Reading an antibody interface, one substitution at a time

A phenylalanine at the very end of a helix, the second of a back-to-back pair, is the landmark of this binding site, with lysines, glutamates and tyrosines scattered around it. The target is a bacterial ATPase/histidine kinase/DNA gyrase B/HSP90 domain protein, possibly just one domain of it, and the binder is an antibody Fv. Every structure and binding change here comes from a computational model judging predicted interfaces, with nothing measured.

The target sequence: MEQLGERIGLSRVQLYRKTKTLCGYSPNELLRATRLKRAASLLASTEKTIAEITYEVGFSSPSYFTKCYKEFFGENPANFLKRKNENTGL

The starting antibody: VH: QVQLQQPGAELVRPGASVKLSCKASGYSIDNSQMNWFKQRPDQGLEWIGRIVTYDGRLHYNQKFKDKAILTVDRSSSTAYMQLSSLTSEDSAVYYCTRRDGLGGLDNRKLYWGQGTSVTVSS VL: DVVMTQTPLSLPVSLGDQASISCRSSQTDDDDDGDLDIHWYLQKPGQSPKLLIYKVSNRASGVPDRFSGSGSGTDFTLKISRVEAEDLGVYFCSQNYNGDITFGGGTKLEIK

In silico complex, binder last:
């Protein structure tokens, strides 16, 4: 982002603001959404742990992943897995 | 500039069903939590349930699991709640809310509709 | 089931007074991320509720700094340092516990 802004004459702050105005989201917000959507697919379709999924989709810690996941989906990933496993065990 | 538009009032008969709408204007609801709440006169708020628009996952308050059905139509940016087998206990104001799920740790604004007043009258 | 007990039910004040509203949860919010999902709302007459404080102590956008939230465990407090006429209405606390949202019974802030 910084190097792109310098090449087209925009500061990092100006590039951030322009992206947010055009899309309604910052580049970091869009990346985080992509990572969370991948994580949701992995939680539903695999037996990987929350820690494994955290790092596979590009988050730096399970704690930060869990916060972002709850913000997007309304529940912790552990709670989703509990409900998934209860349904599958029937 | 996100606004949630709900009809102001619905008058329905006991035993009937009603489908309440909540239309977002300004942009798509594709990355949202849509929550519904019930408020009876001079009483507190009750959470009914949530639909996450990205994957359609549902989470109901157990009290309402046989009363309410939540859906979303992404093409019209509209969330719906159908209430069935209406009784006088269902007379209330019903709010929808939208929470943008992309903020991460930064809180995004929570948007409330103006509410629909449902009156169940014999 | 989580129960949120909110006190007092009615809080008469004079303008300029400090007001304090208490909320107690029957369940400690034990999120994996360590955050407590305790929120405060104000509902003015004839309006929908509006978020004031999220996650115990964070003010929502546009909320004046005379509003503050605090607490831990099961006990939480909303304080208004200098009540103004625009602060009148009903205050609700809420908890999101394992995806379930529960509200307190409300506190009506009114002028003496």
């Amino acid at each position: 982002m910084e190097q792109l802004g310098e090449r087209i004459g925009l500061s990092r702050v100006q590039l951030y603001r322009k992206t947010k105005t055009l899309c309604g989201y910052s580049p970091n917000e869009l990346l985080r959404a992509t990572r969370l959507k991948r994580a949701a697919s992995l939680l539903a379709s695999t037996e990987k742990t929350i820690a494994e999924i955290t790092y596979e989709v590009g988050f730096s810690s399970p704690s930060y992943f869990t916060k972002c996941y709850k913000e997007f989906f309304g529940e912790n990933p552990a709670n989703f897995l509990k409900r998934k496993n209860e349904n599958t065990g029937l | 500039q996100v606004q949630l538009q709900q009809p102001g009032a619905e008058l329905v008969r006991p035993g009937a069903s009603v489908k309440l709408s909540c239309k977002a204007s300004g942009y798509s609801i594709d990355n949202s939590q849509m929550n519904w709440f019930k408020q009876r006169p001079d009483q507190g708020l009750e959470w009914i349930g949530r639909i996450v628009t990205y994957d359609g996952r549902l989470h109901y308050n157990q009290k309402f699991k046989d009363k309410a059905i939540l859906t979303v139509d992404r093409s019209s940016s509209t969330a719906y709640m159908q209430l069935s087998s209406l009784t006088s206990e269902d007379s209330a104001v019903y709010y929808c809310t939208r929470r943008d799920g992309l903020g991460g740790l930064d809180n995004r604004k929570l948007y409330w509709g103006q509410g629909t007043s449902v009156t169940v009258s014999s | 089931d989580v129960v949120m007990t909110q006190t007092p039910l009615s809080l008469p004040v004079s303008l300029g007074d400090q007001a304090s509203i208490s909320c107690r949860s029957s369940q400690t919010d034990d999120d994996d991320d360590g955050d407590l999902d305790i929120h405060w709302y104000l509902q003015k007459p004839g309006q929908s509720p509006k978020l004031l404080i999220y996650k115990v102590s964070n003010r929502a956008s546009g909320v004046p700094d005379r509003f503050s939230g605090s607490g831990s465990g099961t006990d939480f407090t909303l304080k208004i340092s200098r009540v103004e006429a625009e602060d009148l209405g009903v205050y609700f606390c809420s908890q999101n516990y394992n995806g379930d949202i529960t509200f307190g019974g409300g506190t009506k802030l009114e002028i003496k």

Antibody residues carry H: or L: for the heavy or light chain and are numbered sequentially along each, while target residues have no prefix. At the outset, CDR-H2 lies against the landmark F73, CDR-H3 reaches Y25 and F72, and an aspartate-rich CDR-L1 faces K67 and K70. Each variant is built on and compared with the template, the best design so far.

Would H:G104->Y be a step backward for this binder? No, the prediction is more like standing still. The glycine in CDR-H3 only grazes R32 and E71, whereas the tyrosine rests against K67 and E71. There seems to be room for a ring, but filling it earns nothing, and the template keeps its glycine.

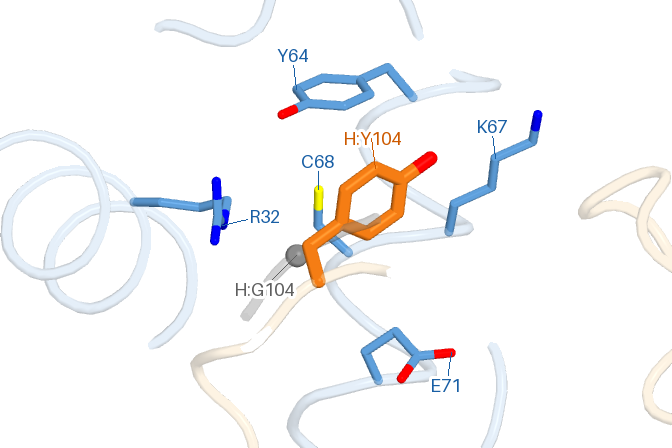
H:G104->Y near R32, K67 and E71, with the old side chain in gray, the new one in orange and target residues in blue. Only one of the repeated predictions is pictured each time, with dashes for its possible hydrogen bonds; some don't hold up in repeat predictions, and the text doesn't count them.

Is L:N96->D a favourable change for binding the target? Yes, it is predicted to be favourable, and this variant becomes the template. The asparagine in CDR-L3 brushes K70 and G74, and the aspartate brushes only K70. Such light contact explains little, though a negative charge near a lysine may attract it even without a steady salt bridge.

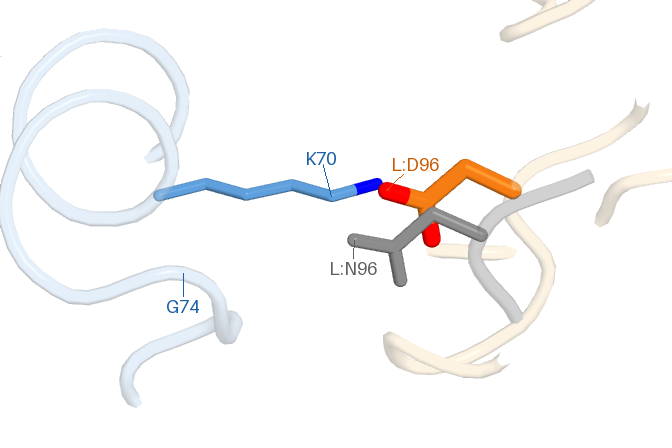
L:N96->D beside K70 and G74.

Is predicted binding lower or higher after H:R108->Y? Neither, it is essentially the same. Arginine and tyrosine both lack lasting contact with the target from this CDR-H3 position. Elsewhere, the H:D30 backbone gains a hydrogen bond to Y25 and H:H59 settles against E75, while L:D37 loses its salt bridge to K70. Those shifts may cancel out, and the template stays as it is.

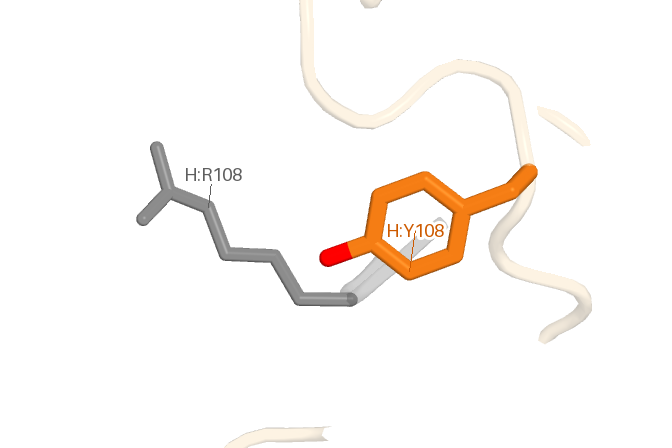
H:R108->Y, with the old binder overlaid on the new model and no target residue near enough to draw.

Is H:V52->W/H:K109->S/L:D32->H likely to be harmful to binding? Yes, it is predicted to be very harmful, and the variant is dropped. In the template, H:V52 in CDR-H2 sits against F73, H:K109 in CDR-H3 lies near the like-charged K20, and L:D32 in CDR-L1 skims T66 and N76. Afterwards, the model cannot place the antibody on the target with any confidence. A bulky tryptophan crowding F73 is a plausible cause, but none of these substitutions is tested alone.

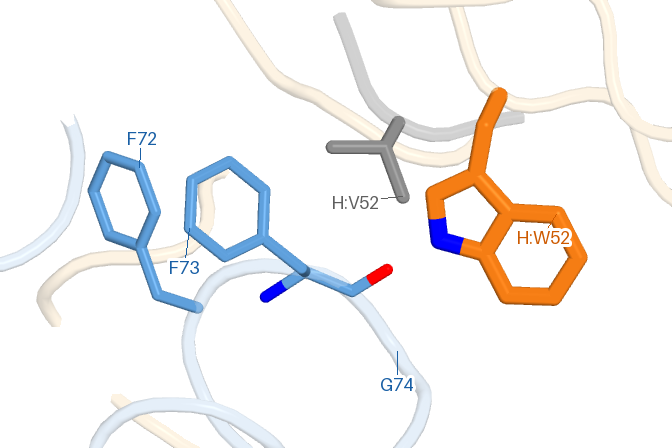
H:V52->W next to F72, F73 and G74.

How does the L:D35->E variant stack up against the template on predicted binding? Roughly level. The aspartate in CDR-L1 makes only glancing contact with K67 in this template, and the longer glutamate holds no steady contact at all. A salt bridge appears elsewhere, between H:K109 and E29, but brings no net gain, so the aspartate stays.

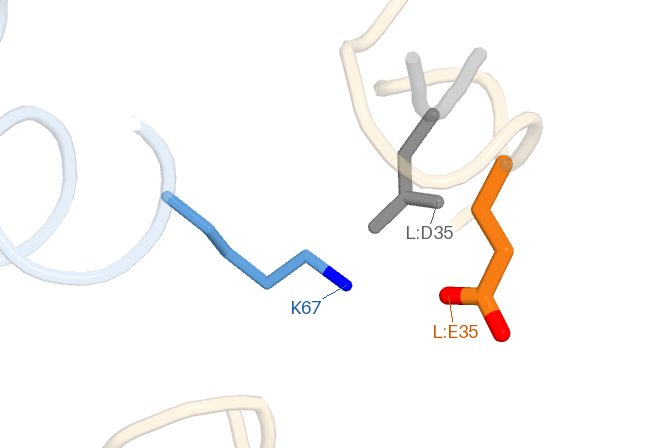
L:D35->E near K67.

Would H:R98->Y/H:G101->K/L:D32->N set the binder back? No, in the model it stays about where it was. In CDR-H3, the tyrosine turns a faint contact with Y25 into a hydrogen bond. The lysine, replacing a glycine that grazes E71 and F72, forms a salt bridge with E29 and a hydrogen bond from its backbone to R32. In CDR-L1, the asparagine gives up a light touch on T66 and N76.

Further off, H:H59 meets E75 and H:L105 meets C68, but H:L102 leaves F72 and L:D37 sits close to the like-charged E71. New polar bonds must pay for the water they displace, which may be why they add so little here. None of these substitutions is kept.

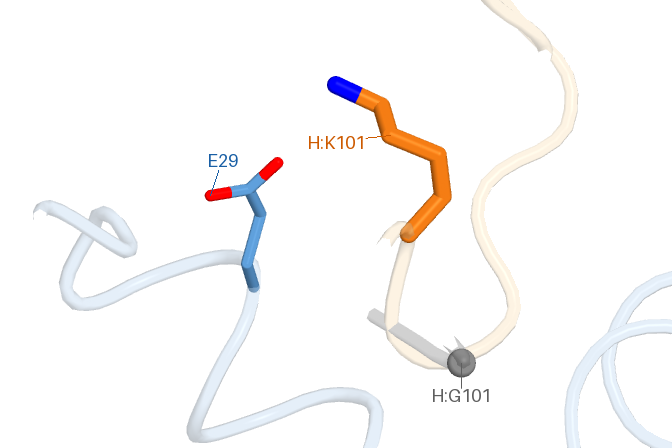
H:G101->K with E29, the old binder overlaid on the new model.

Does H:L105->S/L:D31->A/L:D33->E count as a favourable change? It is predicted to be neutral, neither favourable nor harmful, and the template is unchanged. H:L105 in CDR-H3 and L:D33 in CDR-L1 both lean on K67, and L:D31 forms a salt bridge with K70. None of their replacements keeps a steady hold on the target. Losing all this at no apparent cost suggests that these contacts bear little load, perhaps because flexible lysines have other acidic partners nearby.

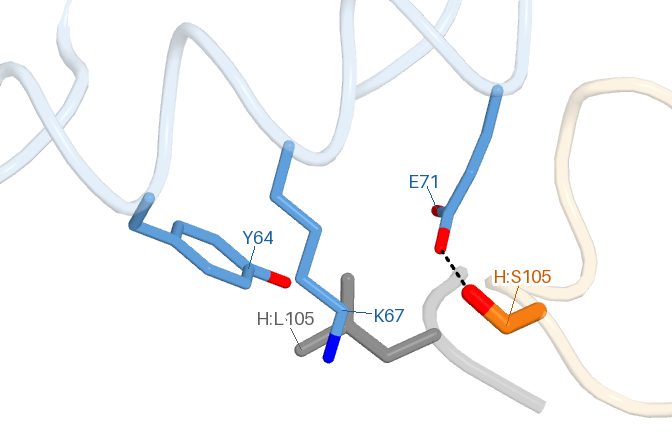
H:L105->S beside Y64, K67 and E71.

Does predicted binding go down or up with H:R57->H? Down, by a wide margin, so the arginine stays. From CDR-H2 it hydrogen bonds to Y69, lies against F73 and F80, and forms a salt bridge with E75, despite the like-charged R83 nearby. Histidine still touches both phenylalanines, but it loses Y69 and offers E75 only a hydrogen bond. H:Y54 also slips off F73. The likely lesson is that this spot needs reach and positive charge as well as packing.

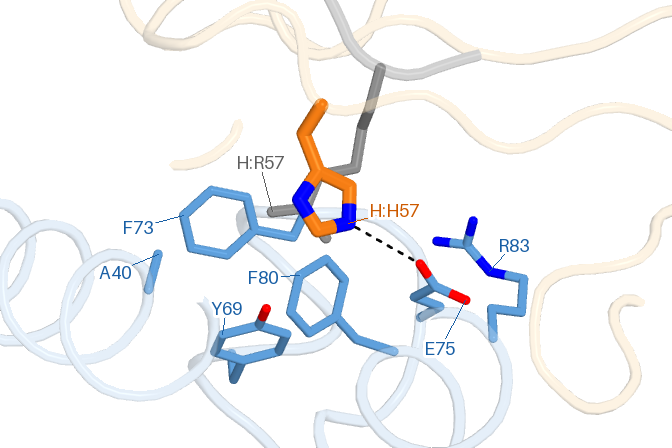
H:R57->H among Y69, F73, E75, F80 and R83.

Is H:N107->I likely to hurt binding? No, it is likely neutral according to the model, and it is not carried forward. Neither side chain at this CDR-H3 position engages the target steadily. H:H59 gains a hydrogen bond to the F73 backbone and contact with G74 and E75, while the salt bridge from L:D37 to K70 disappears. A hydrophobic side chain apparently finds nothing to work with here.

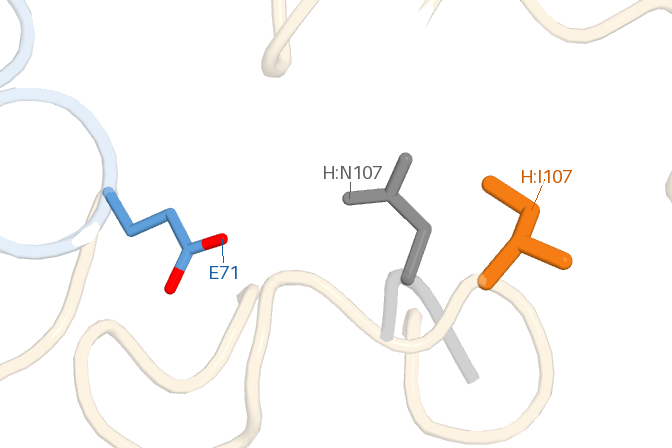
H:N107->I near E71.

Where does the H:Y54->W variant stand against the template on predicted binding? Behind it, so the tyrosine remains. That CDR-H2 ring nestles against K37, F72 and F73, while tryptophan keeps K37 and F72 but loses F73. The larger ring probably cannot sit in a way that covers both phenylalanines.

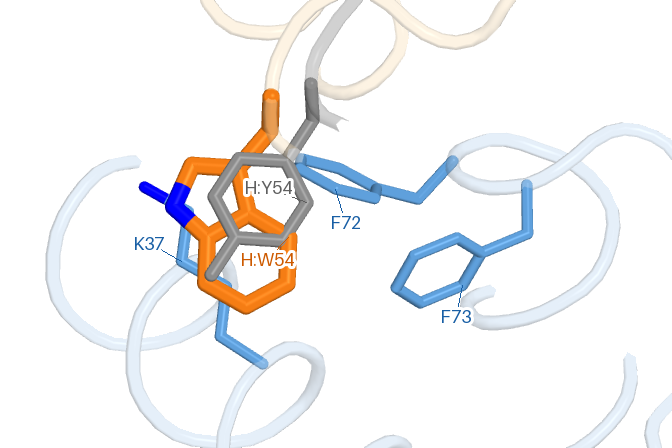
H:Y54->W against K37, F72 and F73.

Would H:N31->D/H:G101->V/H:N107->R be a step backward? No, it is a predicted step forward, and this variant is the new template. In CDR-H1, the asparagine hydrogen bonds to K37 and touches F72, and the aspartate trades those contacts for a salt bridge with K37. In CDR-H3, valine presses against F72 where glycine hardly reached it, and arginine makes a salt bridge with E71 from a previously idle position.

The surroundings adjust too. H:R99 gains a hydrogen bond to the E71 backbone and L:K55 a salt bridge to its side chain, although the like-charged L:D37 also comes close. H:Q33 loses a hydrogen bond to the K70 backbone, and H:L102 lets go of A33 and F72. Each new side chain suits its partner chemically, but the gain can only be credited to the set.

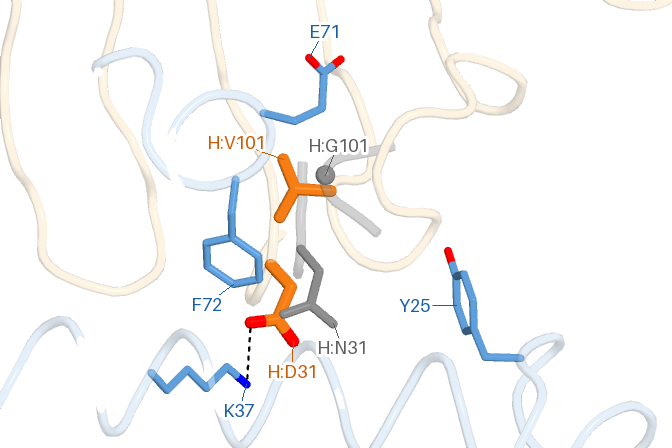
H:N31->D/H:G101->V with Y25, K37, E71 and F72.

Is H:R99->H a favourable move for binding? The model calls it neutral, and the template keeps the arginine. That CDR-H3 side chain lies along E71, forming a salt bridge with it and a hydrogen bond to its backbone. Histidine manages just a hydrogen bond to E71, while H:L105 picks up contact with C68. With H:R107 and L:K55 also serving that glutamate, this particular charge may be dispensable.

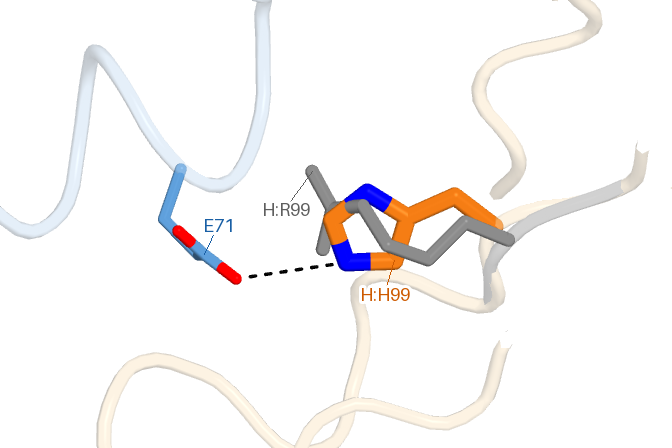
H:R99->H beside E71.

Is binding expected to be lower or higher after L:G99->T? Higher, and the threonine joins the template. The glycine in CDR-L3 just skims G74, and threonine extends that light touch to E75 and N79. No firm contact accounts for the gain. Threonine might stiffen the loop or fill a little space at the rim, but both are guesses.

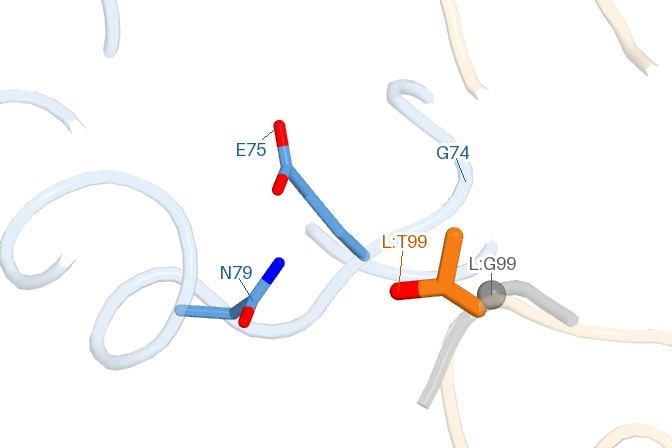
L:G99->T near G74, E75 and N79.

Is H:R50->K/H:R57->N/L:D35->G likely to harm binding? Yes, the predicted harm is large, and the variant is set aside. At H:50 in CDR-H2, lysine still touches G74 but lacks the arginine's hydrogen bond to its backbone. At H:57, asparagine gives up Y69 and F73 and reduces the E75 salt bridge to a hydrogen bond. At L:35, glycine removes the salt bridge that the aspartate makes with K67 in this template.

H:D55 also comes away from F73, and H:H59 loses its contact with G74 and its hydrogen bond to E75, against a new hydrogen bond from the L:Y97 backbone to K70. The earlier histidine result makes H:57 the main suspect, though the other substitutions may contribute.

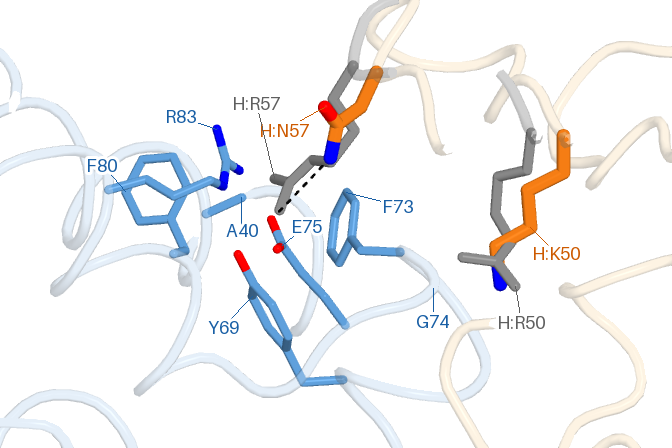
H:R57->N/H:R50->K with Y69, F73, G74 and E75.

How does the H:R57->S variant compare with the template on predicted binding? Far behind it, so it is not kept. The short serine has no lasting contact with the target, abandoning Y69, F73 and E75. Again H:D55 leaves F73 and H:H59 loses its hydrogen bond to E75. Elsewhere, L:K55 packs against E71 and L:D96 approaches that like charge. Since this substitution comes alone, it points directly to the arginine as an anchor, one that probably also holds its CDR-H2 neighbours in place.

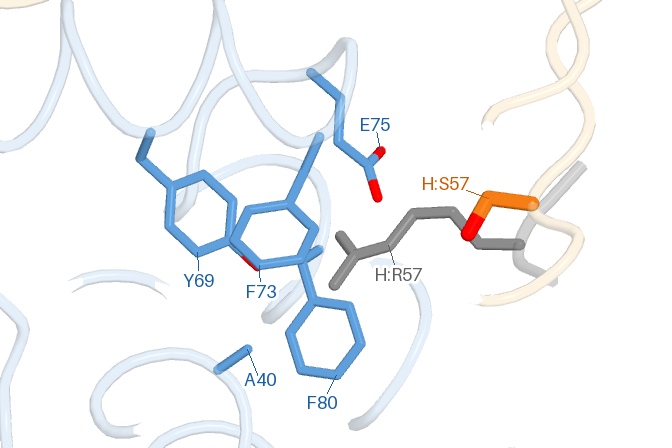
H:R57->S facing Y69, F73, E75 and F80.

The best design overall carries H:N31->D/H:G101->V/H:N107->R/L:N96->D/L:G99->T. It is predicted to bind far better than the start, with a confidently modelled interface in which L:D96 now forms a salt bridge with K70.

Its sequence: VH: QVQLQQPGAELVRPGASVKLSCKASGYSIDDSQMNWFKQRPDQGLEWIGRIVTYDGRLHYNQKFKDKAILTVDRSSSTAYMQLSSLTSEDSAVYYCTRRDVLGGLDRRKLYWGQGTSVTVSS VL: DVVMTQTPLSLPVSLGDQASISCRSSQTDDDDDGDLDIHWYLQKPGQSPKLLIYKVSNRASGVPDRFSGSGSGTDFTLKISRVEAEDLGVYFCSQDYNTDITFGGGTKLEIK

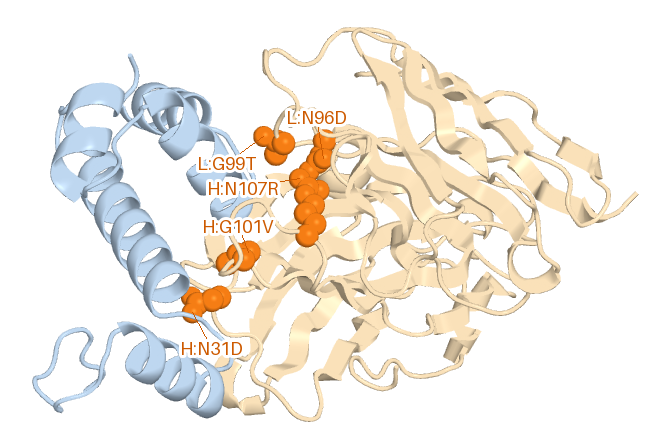
The final complex, with the target in pale blue, the binder in pale orange and side chains that differ from the start as orange spheres.

For this target, the predictions favour, above all, a long, positive arginine at H:57, lying across F73 to reach Y69 and E75. Around the phenylalanine pair they favour moderate bulk: tyrosine at H:54, with valines at H:52 and H:101 in the best design. They also lean towards matching the site's charges, with aspartate at L:96 for K70 and, on evidence from the combined variant, aspartate at H:31 for K37 and arginine at H:107 for E71. Threonine is preferred to glycine at L:99, for reasons that remain unclear.

The changes to avoid are a shorter, uncharged side chain at H:57, tryptophan at H:54 and possibly tryptophan at H:52. The contacts around K67 look more forgiving, and adding a ring at H:104 or H:108 or a hydrophobic group at H:107 brings no predicted benefit.